# Side-chain preferences of a minibinder against dihydroneopterin aldolase

The target was dihydroneopterin aldolase, an enzyme of folate biosynthesis, from a Rhodospirillaceae bacterium. The site spanned neighbouring strands, a short helix and nearby loops. An 89-residue minibinder faced it with its first two helices and the loop between them.

Target sequence: MADIVTKLFLEDLEVLVDIGIHDFEINKPQRLQISVSVSLDPAQIDDADEIGATFDYDFIRSEIKELVGSRRFNLQETLCRLILEKITIEKSVVGATVTTKKIDVYPDCAGVGVQMTYTA

Starting binder sequence: NEIRERYTSAFKMMIAYLERGMPGNNSEVVIRRLAEKIRKAAELLRRSDGGLAARLEEKARRVEAIKPDDPDLAEELIAILQEAIALLQ

Backbone model:
Amino acid sequence: MADIVTKLFLEDLEVLVDIGIHDFEINKPQRLQISVSVSLDPAQIDDADEIGATFDYDFIRSEIKELVGSRRFNLQETLCRLILEKITIEKSVVGATVTTKKIDVYPDCAGVGVQMTYTA
Amino acid sequence: NEIRERYTSAFKMMIAYLERGMPGNNSEVVIRRLAEKIRKAAELLRRSDGGLAARLEEKARRVEAIKPDDPDLAEELIAILQEAIALLQ
């Protein structure tokens, strides 16, 4: 197999976030769903079945929870960008996509959100 | 209880948006999606509090019974969501 592309997924992590610019949103936490996809450098992926061979899913989840708990946000774009920045610090990361969605906004929509993609 | 907190927040936010007016033009989708959200709360609570879950499922059935062309649709949805919040307290 000449080219194996490895992506890690964290899908629809549900958190309460104090986010939004409307008066009724300020200091009123609402549900967000956050998804992350990370593409790894094939040269830095060890195909051995060992703990140290892959990217740490627990790290991503912990960083997101810490960030959303640390402050309020006005815009989903700000939160989305900050998550992406934390993930792309790792040199093994050659691509990442972060999606945030407010899921309790328009009753006829599944969600309203922002998606950002990094390509090394 | 983390599930109760999440869904209390969700239902309050849904009420806030309904009070601003019905978004879009698809009352059947609105009814279905709100009922689904109430049923999801019931599903997540079923093992820890089956009585609460059953009462939330009853609220979802009431949402589904509202006619899409009901002129009081938003008010009825808000009332049911307020009852659901009270159950989660």

All structures and binding changes described here were computed predictions, and none was measured. In the starting model, binder helix 1 lay across target Leu16, Arg31 and Phe24, while helix 2 followed the target segment from Ile103 to Ala110. Each design was made from the best design so far and compared with it.

## The two helices and their target partners

The first substitution, L18S, replaced a helix 1 leucine that only grazed target Pro107. It was predicted to favor complex formation and was carried forward. Ser18 made no persistent contact with the target, so the contacts did not explain the gain.

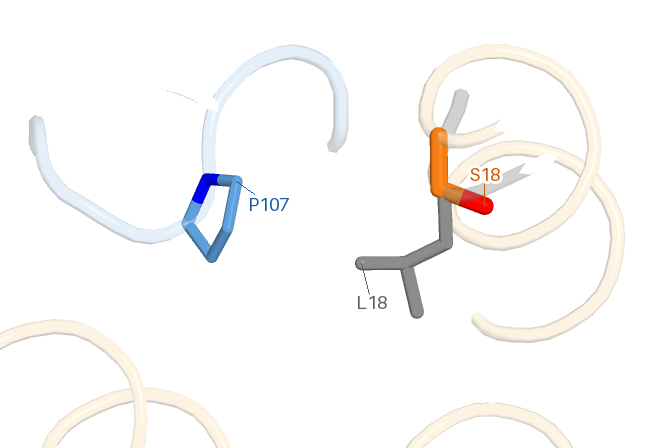
Binder substitution L18S beside target Pro107, with the old side chain in gray, the new one in orange and the target in blue. Throughout, dashed lines are the polar contacts of just the one model drawn; the text goes by what most predictions agree on, which may be fewer bonds.

R6L replaced a helix 1 arginine that formed a salt bridge with target Glu14 and rested against target Leu16. Carrying it, the binder was greatly impaired in predicted binding, and the L18S design remained the best so far. The variant could not be placed reliably on the target. Leucine is shorter than arginine and branched, and it may have lacked the reach or flexibility to lie along this strand.

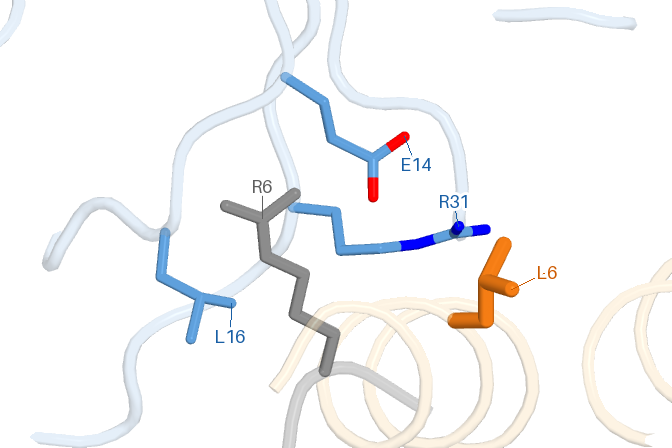
R6L, overlaid on the earlier design's pose, with target Glu14, Leu16 and Arg31.

V29M+K37I altered helix 2. Binder Val29 had touched target Asp108, while binder Lys37, though close to the like charge of target Arg31, had formed a salt bridge with Asp104 and a hydrogen bond to the Ile103 backbone. Modelled recognition of the target was much poorer, and the pair was dropped. No dependable binding mode emerged. Isoleucine can make neither polar interaction of the lysine, a plausible cost, but the two substitutions were not separated.

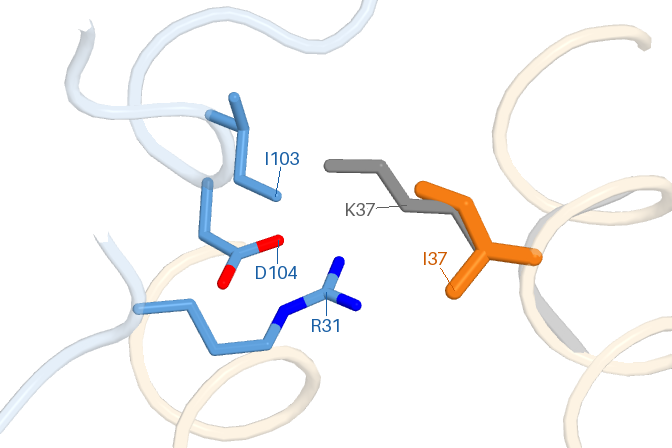
K37I, overlaid on the earlier design's pose, with target Arg31, Ile103 and Asp104.

R33Y changed the helix 2 arginine that lay against target Asp108 and Cys109. The computed change in binding was a large decrease, so Arg33 was kept. The variant's position on the target was uncertain. A flexible, positively charged side chain probably suited this acidic loop better than a rigid, neutral ring.

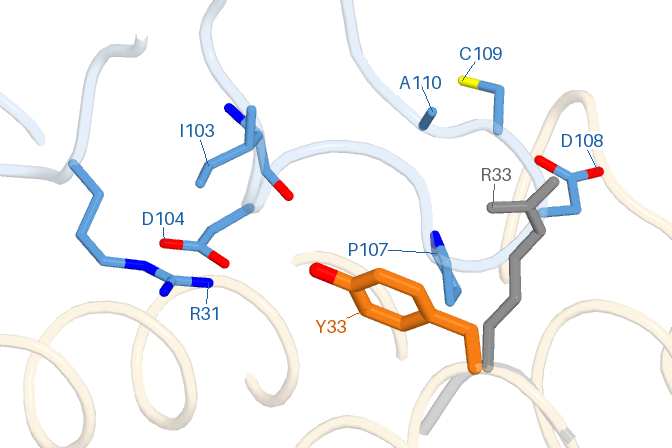
R33Y, overlaid on the earlier design's pose, with target residues including Asp104, Asp108 and Cys109.

V29Y enlarged the binder valine next to target Asp108. It was predicted to disfavor complex formation strongly and was not retained. Tyr29 contacted target Asp108 and Cys109, but binder Arg33 lost its contacts with both. The ring appeared to have displaced the arginine, illustrating how a larger side chain can gain contact at a neighbour's expense.

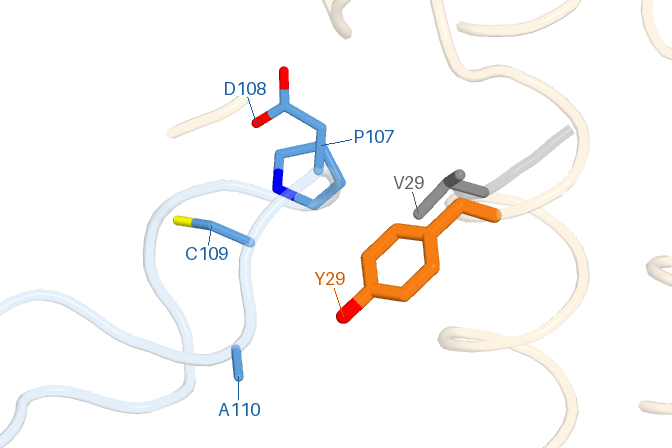
V29Y with target Pro107, Asp108, Cys109 and Ala110.

## Helix 1 across the strands and the short helix

R6K+Y7W changed binder Arg6, the partner of target Glu14 and Leu16, together with binder Tyr7, which leaned on target Arg31 and hydrogen-bonded to it. With this pair, the binder was impaired in predicted binding relative to the L18S design, which stayed in place. Lys6 still touched Leu16, but a hydrogen bond to the Glu14 backbone replaced the salt bridge. Trp7 still lay on Arg31, without the hydrogen bond. Either change could have accounted for the decline.

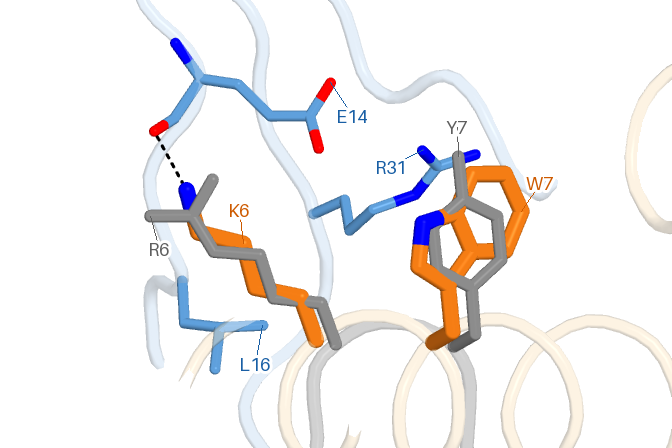
R6K+Y7W with target Glu14, Leu16 and Arg31.

S9V+A16I enlarged two small binder residues: Ser9, at the margin of target Leu16 and Pro29, and Ala16, against target Phe24. Predicted recognition was poorer, and neither substitution was kept. Val9 met target Leu16 and Gln30, and Ile16 stayed on Phe24. Elsewhere, binder Arg6 gained packing against target Glu14 and binder Tyr17 a hydrogen bond to Gln30, but binder Met13 left Phe24 and binder Pro23 left target Pro107. The two β-branched side chains may have shifted how the helix was seated.

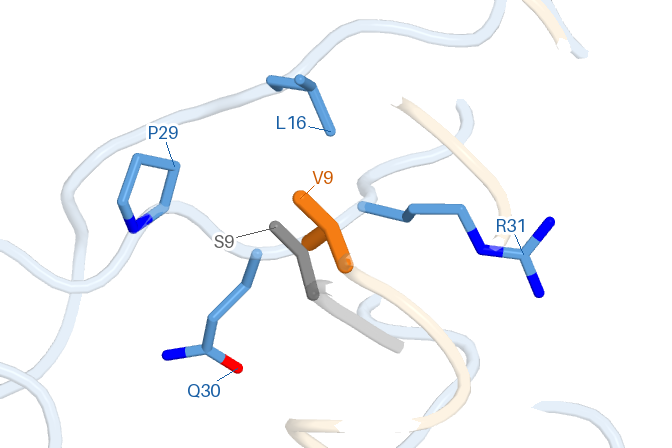
S9V with target Leu16, Pro29, Gln30 and Arg31.

Y17R replaced a binder tyrosine that nestled against target Phe24 and Val105 and hydrogen-bonded to target Glu25 and Lys102. Computed binding showed a large decrease, and Tyr17 was retained. The prediction gave no well-defined complex. Tyrosine offers a ring to nonpolar neighbours and a hydroxyl that can both donate and accept hydrogen bonds. Arginine probably could not reproduce that combination, and it would also have brought a positive charge near Lys102.

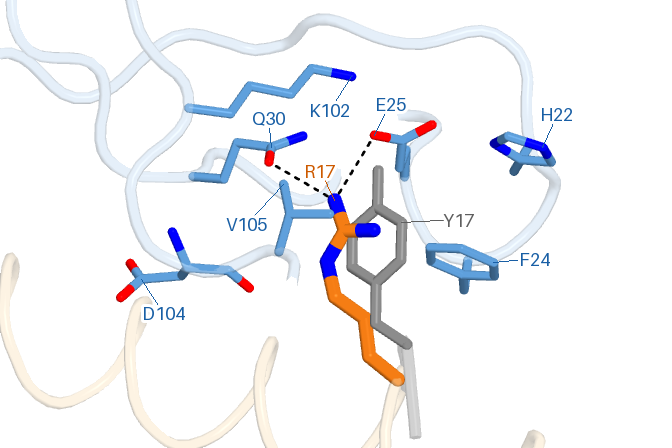
Y17R with target residues including Phe24, Glu25, Lys102 and Val105.

S9F put an aromatic ring in place of the binder serine that skirted target Leu16 and Pro29. It was predicted to leave complex formation essentially unaffected, and the L18S design remained the best so far. Phe9 settled against both residues, suggesting that this position had room for bulk but drew little net benefit from it.

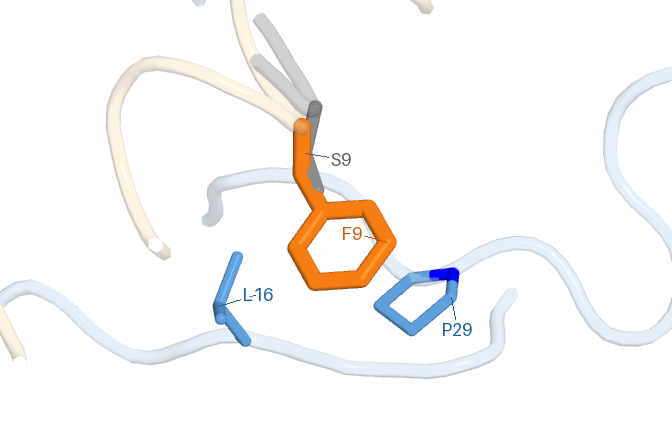
S9F with target Leu16 and Pro29.

## Around the target's Pro107 loop

M14Q exchanged a helix 1 methionine, which lay against target Asp104, for a polar residue of similar length. Carrying it, the binder was improved in predicted binding, and L18S+M14Q became the best design so far. Gln14 hydrogen-bonded to the backbone of target Val105 and touched Pro107. That proline also gained a contact with binder Leu34 while losing one with binder Pro23. The amide probably helped by satisfying a backbone group for which methionine was a poor partner.

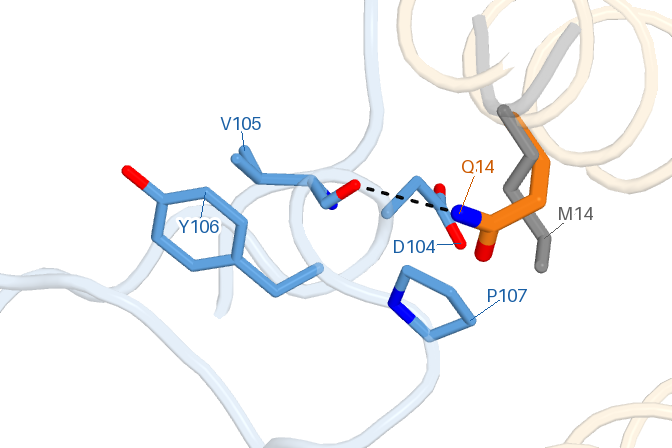
M14Q with target Asp104, Val105, Tyr106 and Pro107.

N25H altered an asparagine in the binder's connecting loop that only brushed target Asp108. In this variant, modelled recognition was much poorer, and Asn25 was kept. No reliable placement was obtained. The slight original contact did not explain so large an effect, although asparagine may have supported the shape of the binder's own loop.

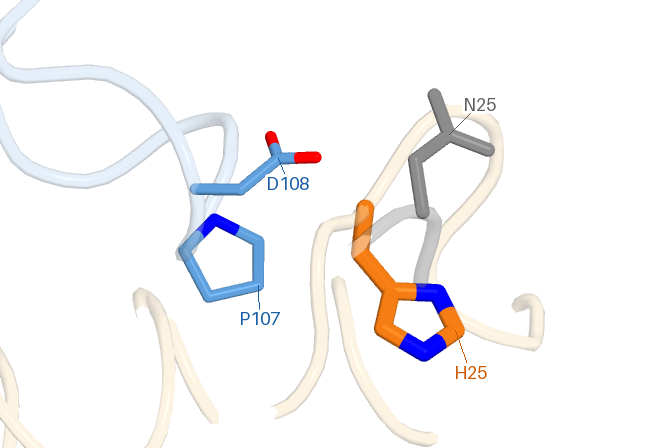
N25H, overlaid on the earlier design's pose, with target Pro107 and Asp108.

R33I replaced the binder arginine that now stretched along target Asp108, Cys109 and Ala110. The result was a large decrease in computed binding, and the substitution was discarded. The binder had no well-defined position on the target. As with tyrosine, the loss of a long, positively charged side chain beside Asp108 was a likely cause.

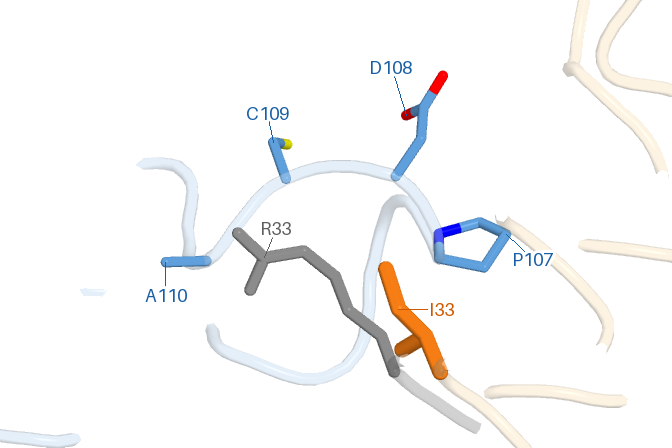
R33I with target Pro107, Asp108, Cys109 and Ala110.

## The target's Leu16 strand and Pro107 loop

R6F+R33W replaced two binder arginines, Arg6 on target Leu16 and Arg33 on target Asp108 to Ala110. The pair was predicted to disfavor complex formation strongly and was not carried forward. Phe6 covered target Glu14, Val15 and Leu16, while Trp33 moved to target Asp104, Tyr106 and Pro107. Binder Ser9 gained contact with Leu16, as did binder Asn25 and Val29 with Pro107. However, binder Gln14 lost its hydrogen bond to Val105, Met13 left Asp104, and Val29 left Asp108. Given the other results at position 33, tryptophan plausibly disturbed the fit along the loop, though Phe6 may also have contributed.

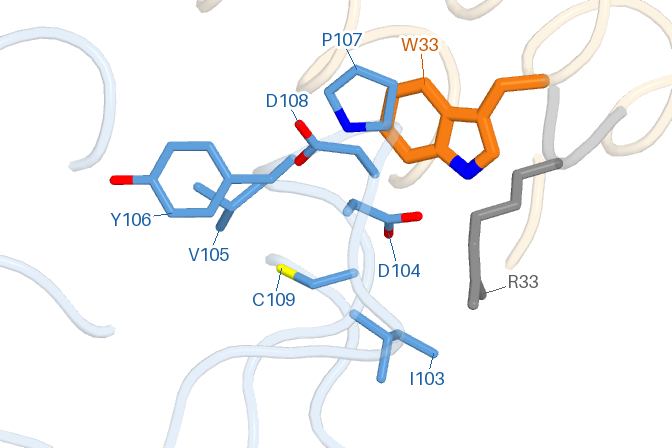
R33W with the target segment from Ile103 to Cys109.

Q14V+N26Y changed binder Gln14, which bonded to the target Val105 backbone and touched Pro107, and binder Asn26, a loop residue in marginal contact with target Asp108. With both substitutions, predicted binding was impaired, and L18S+M14Q remained the best design so far. Val14 rested on target Asp104, and Tyr26 scarcely reached Pro107. Loss of the backbone hydrogen bond was a reasonable explanation, but an effect of Tyr26 could not be excluded.

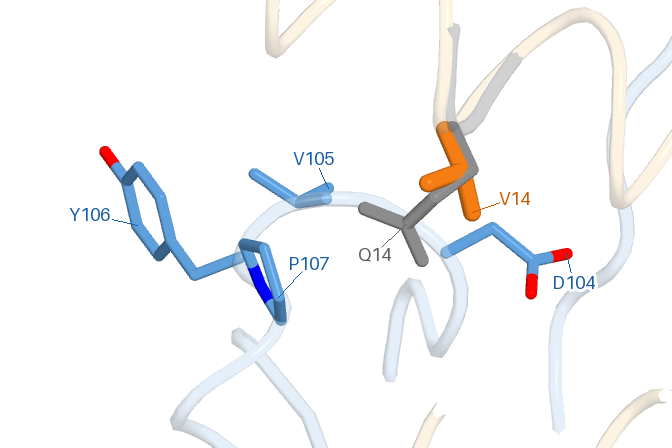
Q14V with target Asp104, Val105, Tyr106 and Pro107.

R6A cut the binder arginine lying on target Leu16 back to a methyl group. Predicted recognition was much poorer, and the substitution was dropped. No trustworthy arrangement of the complex was found. Because Arg6 showed no salt bridge to target Glu14 in the parent design, the loss may have owed more to missing reach and packing than to missing charge.

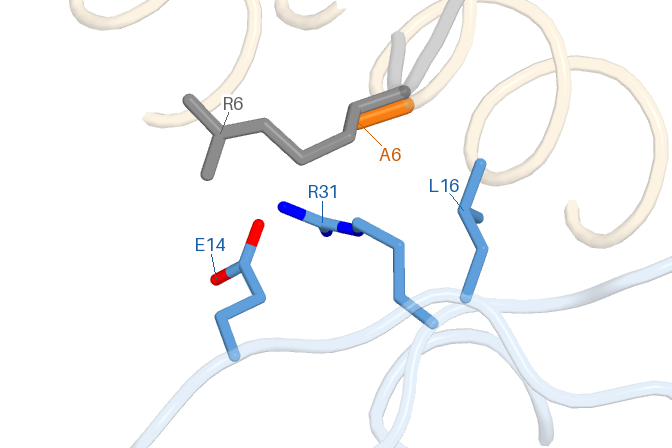
R6A, overlaid on the earlier design's pose, with target Glu14, Leu16 and Arg31.

R6L+A16I changed binder Arg6, on target Leu16, and binder Ala16, on target Phe24. Computed binding underwent a large decrease, leaving the best design so far unchanged. The variant's placement was too uncertain for contacts to be assigned. R6L alone had behaved similarly in the earlier background, so it may have been sufficient to cause the decline.

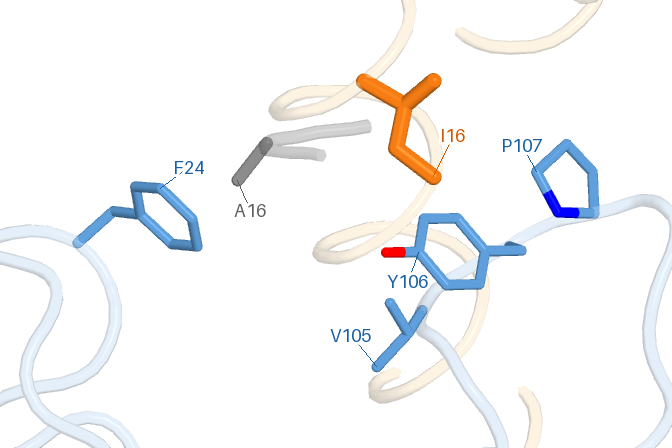
A16I, overlaid on the earlier design's pose, with target Phe24, Val105, Tyr106 and Pro107.

R6M+A10G replaced the same arginine on target Leu16, along with binder Ala10, which sat against target Arg31. The pair was predicted to favor complex formation and was carried forward. Met6 lay along target Glu14, Val15 and Leu16 and reached Arg31, while Gly10 made only glancing contact with Arg31 and Asp104. Binder Ser9, Met13 and Gln14 gained contacts with target Leu16, Lys28 and Asp104, respectively, although binder Tyr7 lost its hydrogen bond to Arg31. Methionine may have preserved a long, flexible chain without placing a positive charge near Arg31, and glycine may have let the helix sit closer. Neither was tested alone, so the gain belonged to the pair.

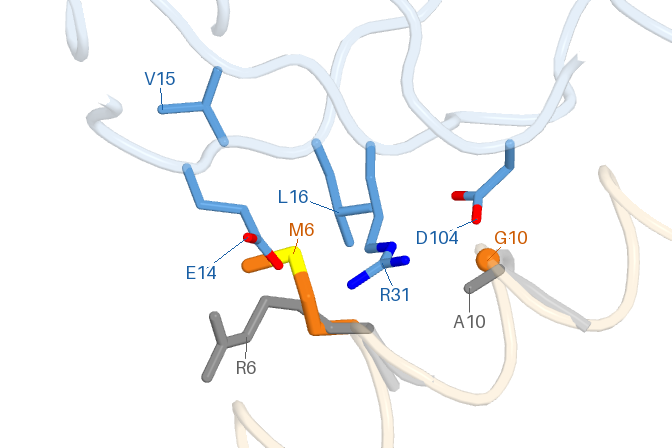
R6M+A10G with target Glu14, Val15, Leu16, Arg31 and Asp104.

## The interface as a whole

The best design overall carried R6M+A10G+M14Q+L18S. Its predicted binding was far better than that of the starting design, and its interface was modelled with confidence.

Final binder sequence: NEIREMYTSGFKMQIAYSERGMPGNNSEVVIRRLAEKIRKAAELLRRSDGGLAARLEEKARRVEAIKPDDPDLAEELIAILQEAIALLQ

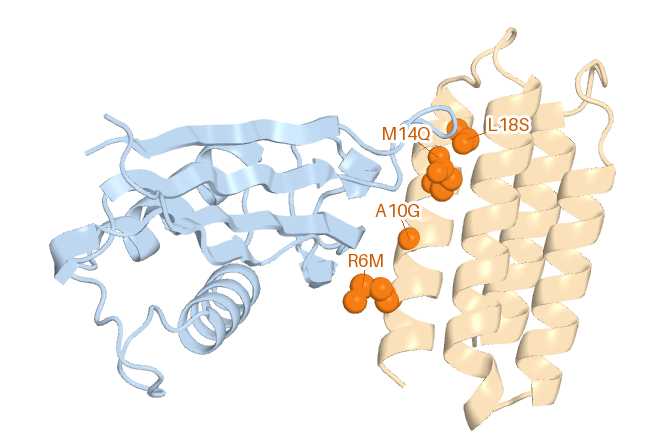
The final complex, with the target in pale blue, the binder in pale orange and the side chains that differ from the start as orange spheres.

On binder helix 1, the predictions favored a long, flexible side chain at position 6 against the target's Leu16 strand, best of all methionine paired with Gly10. They also favored glutamine at position 14, bonding to the target Val105 backbone, and tyrosine at 17, combining ring packing on target Phe24 and Val105 with a hydrogen bond to Glu25. Serine was preferred to leucine at 18, for reasons the contacts did not reveal. On helix 2, the favored arrangement kept Arg33 along target Asp108 to Ala110, a compact Val29 beside it, and Lys37 paired with target Asp104, although Lys37 was never varied alone.

The predictions argued against leucine or alanine at binder position 6, arginine at 17, histidine at 25, tyrosine at 29, and aromatic or branched residues at 33. Added bulk at position 9, alone or together with 16, brought no benefit. Overall, they favored side chains that matched the target's polar groups and left room for their neighbours, and extra contact alone was no assurance of better predicted binding.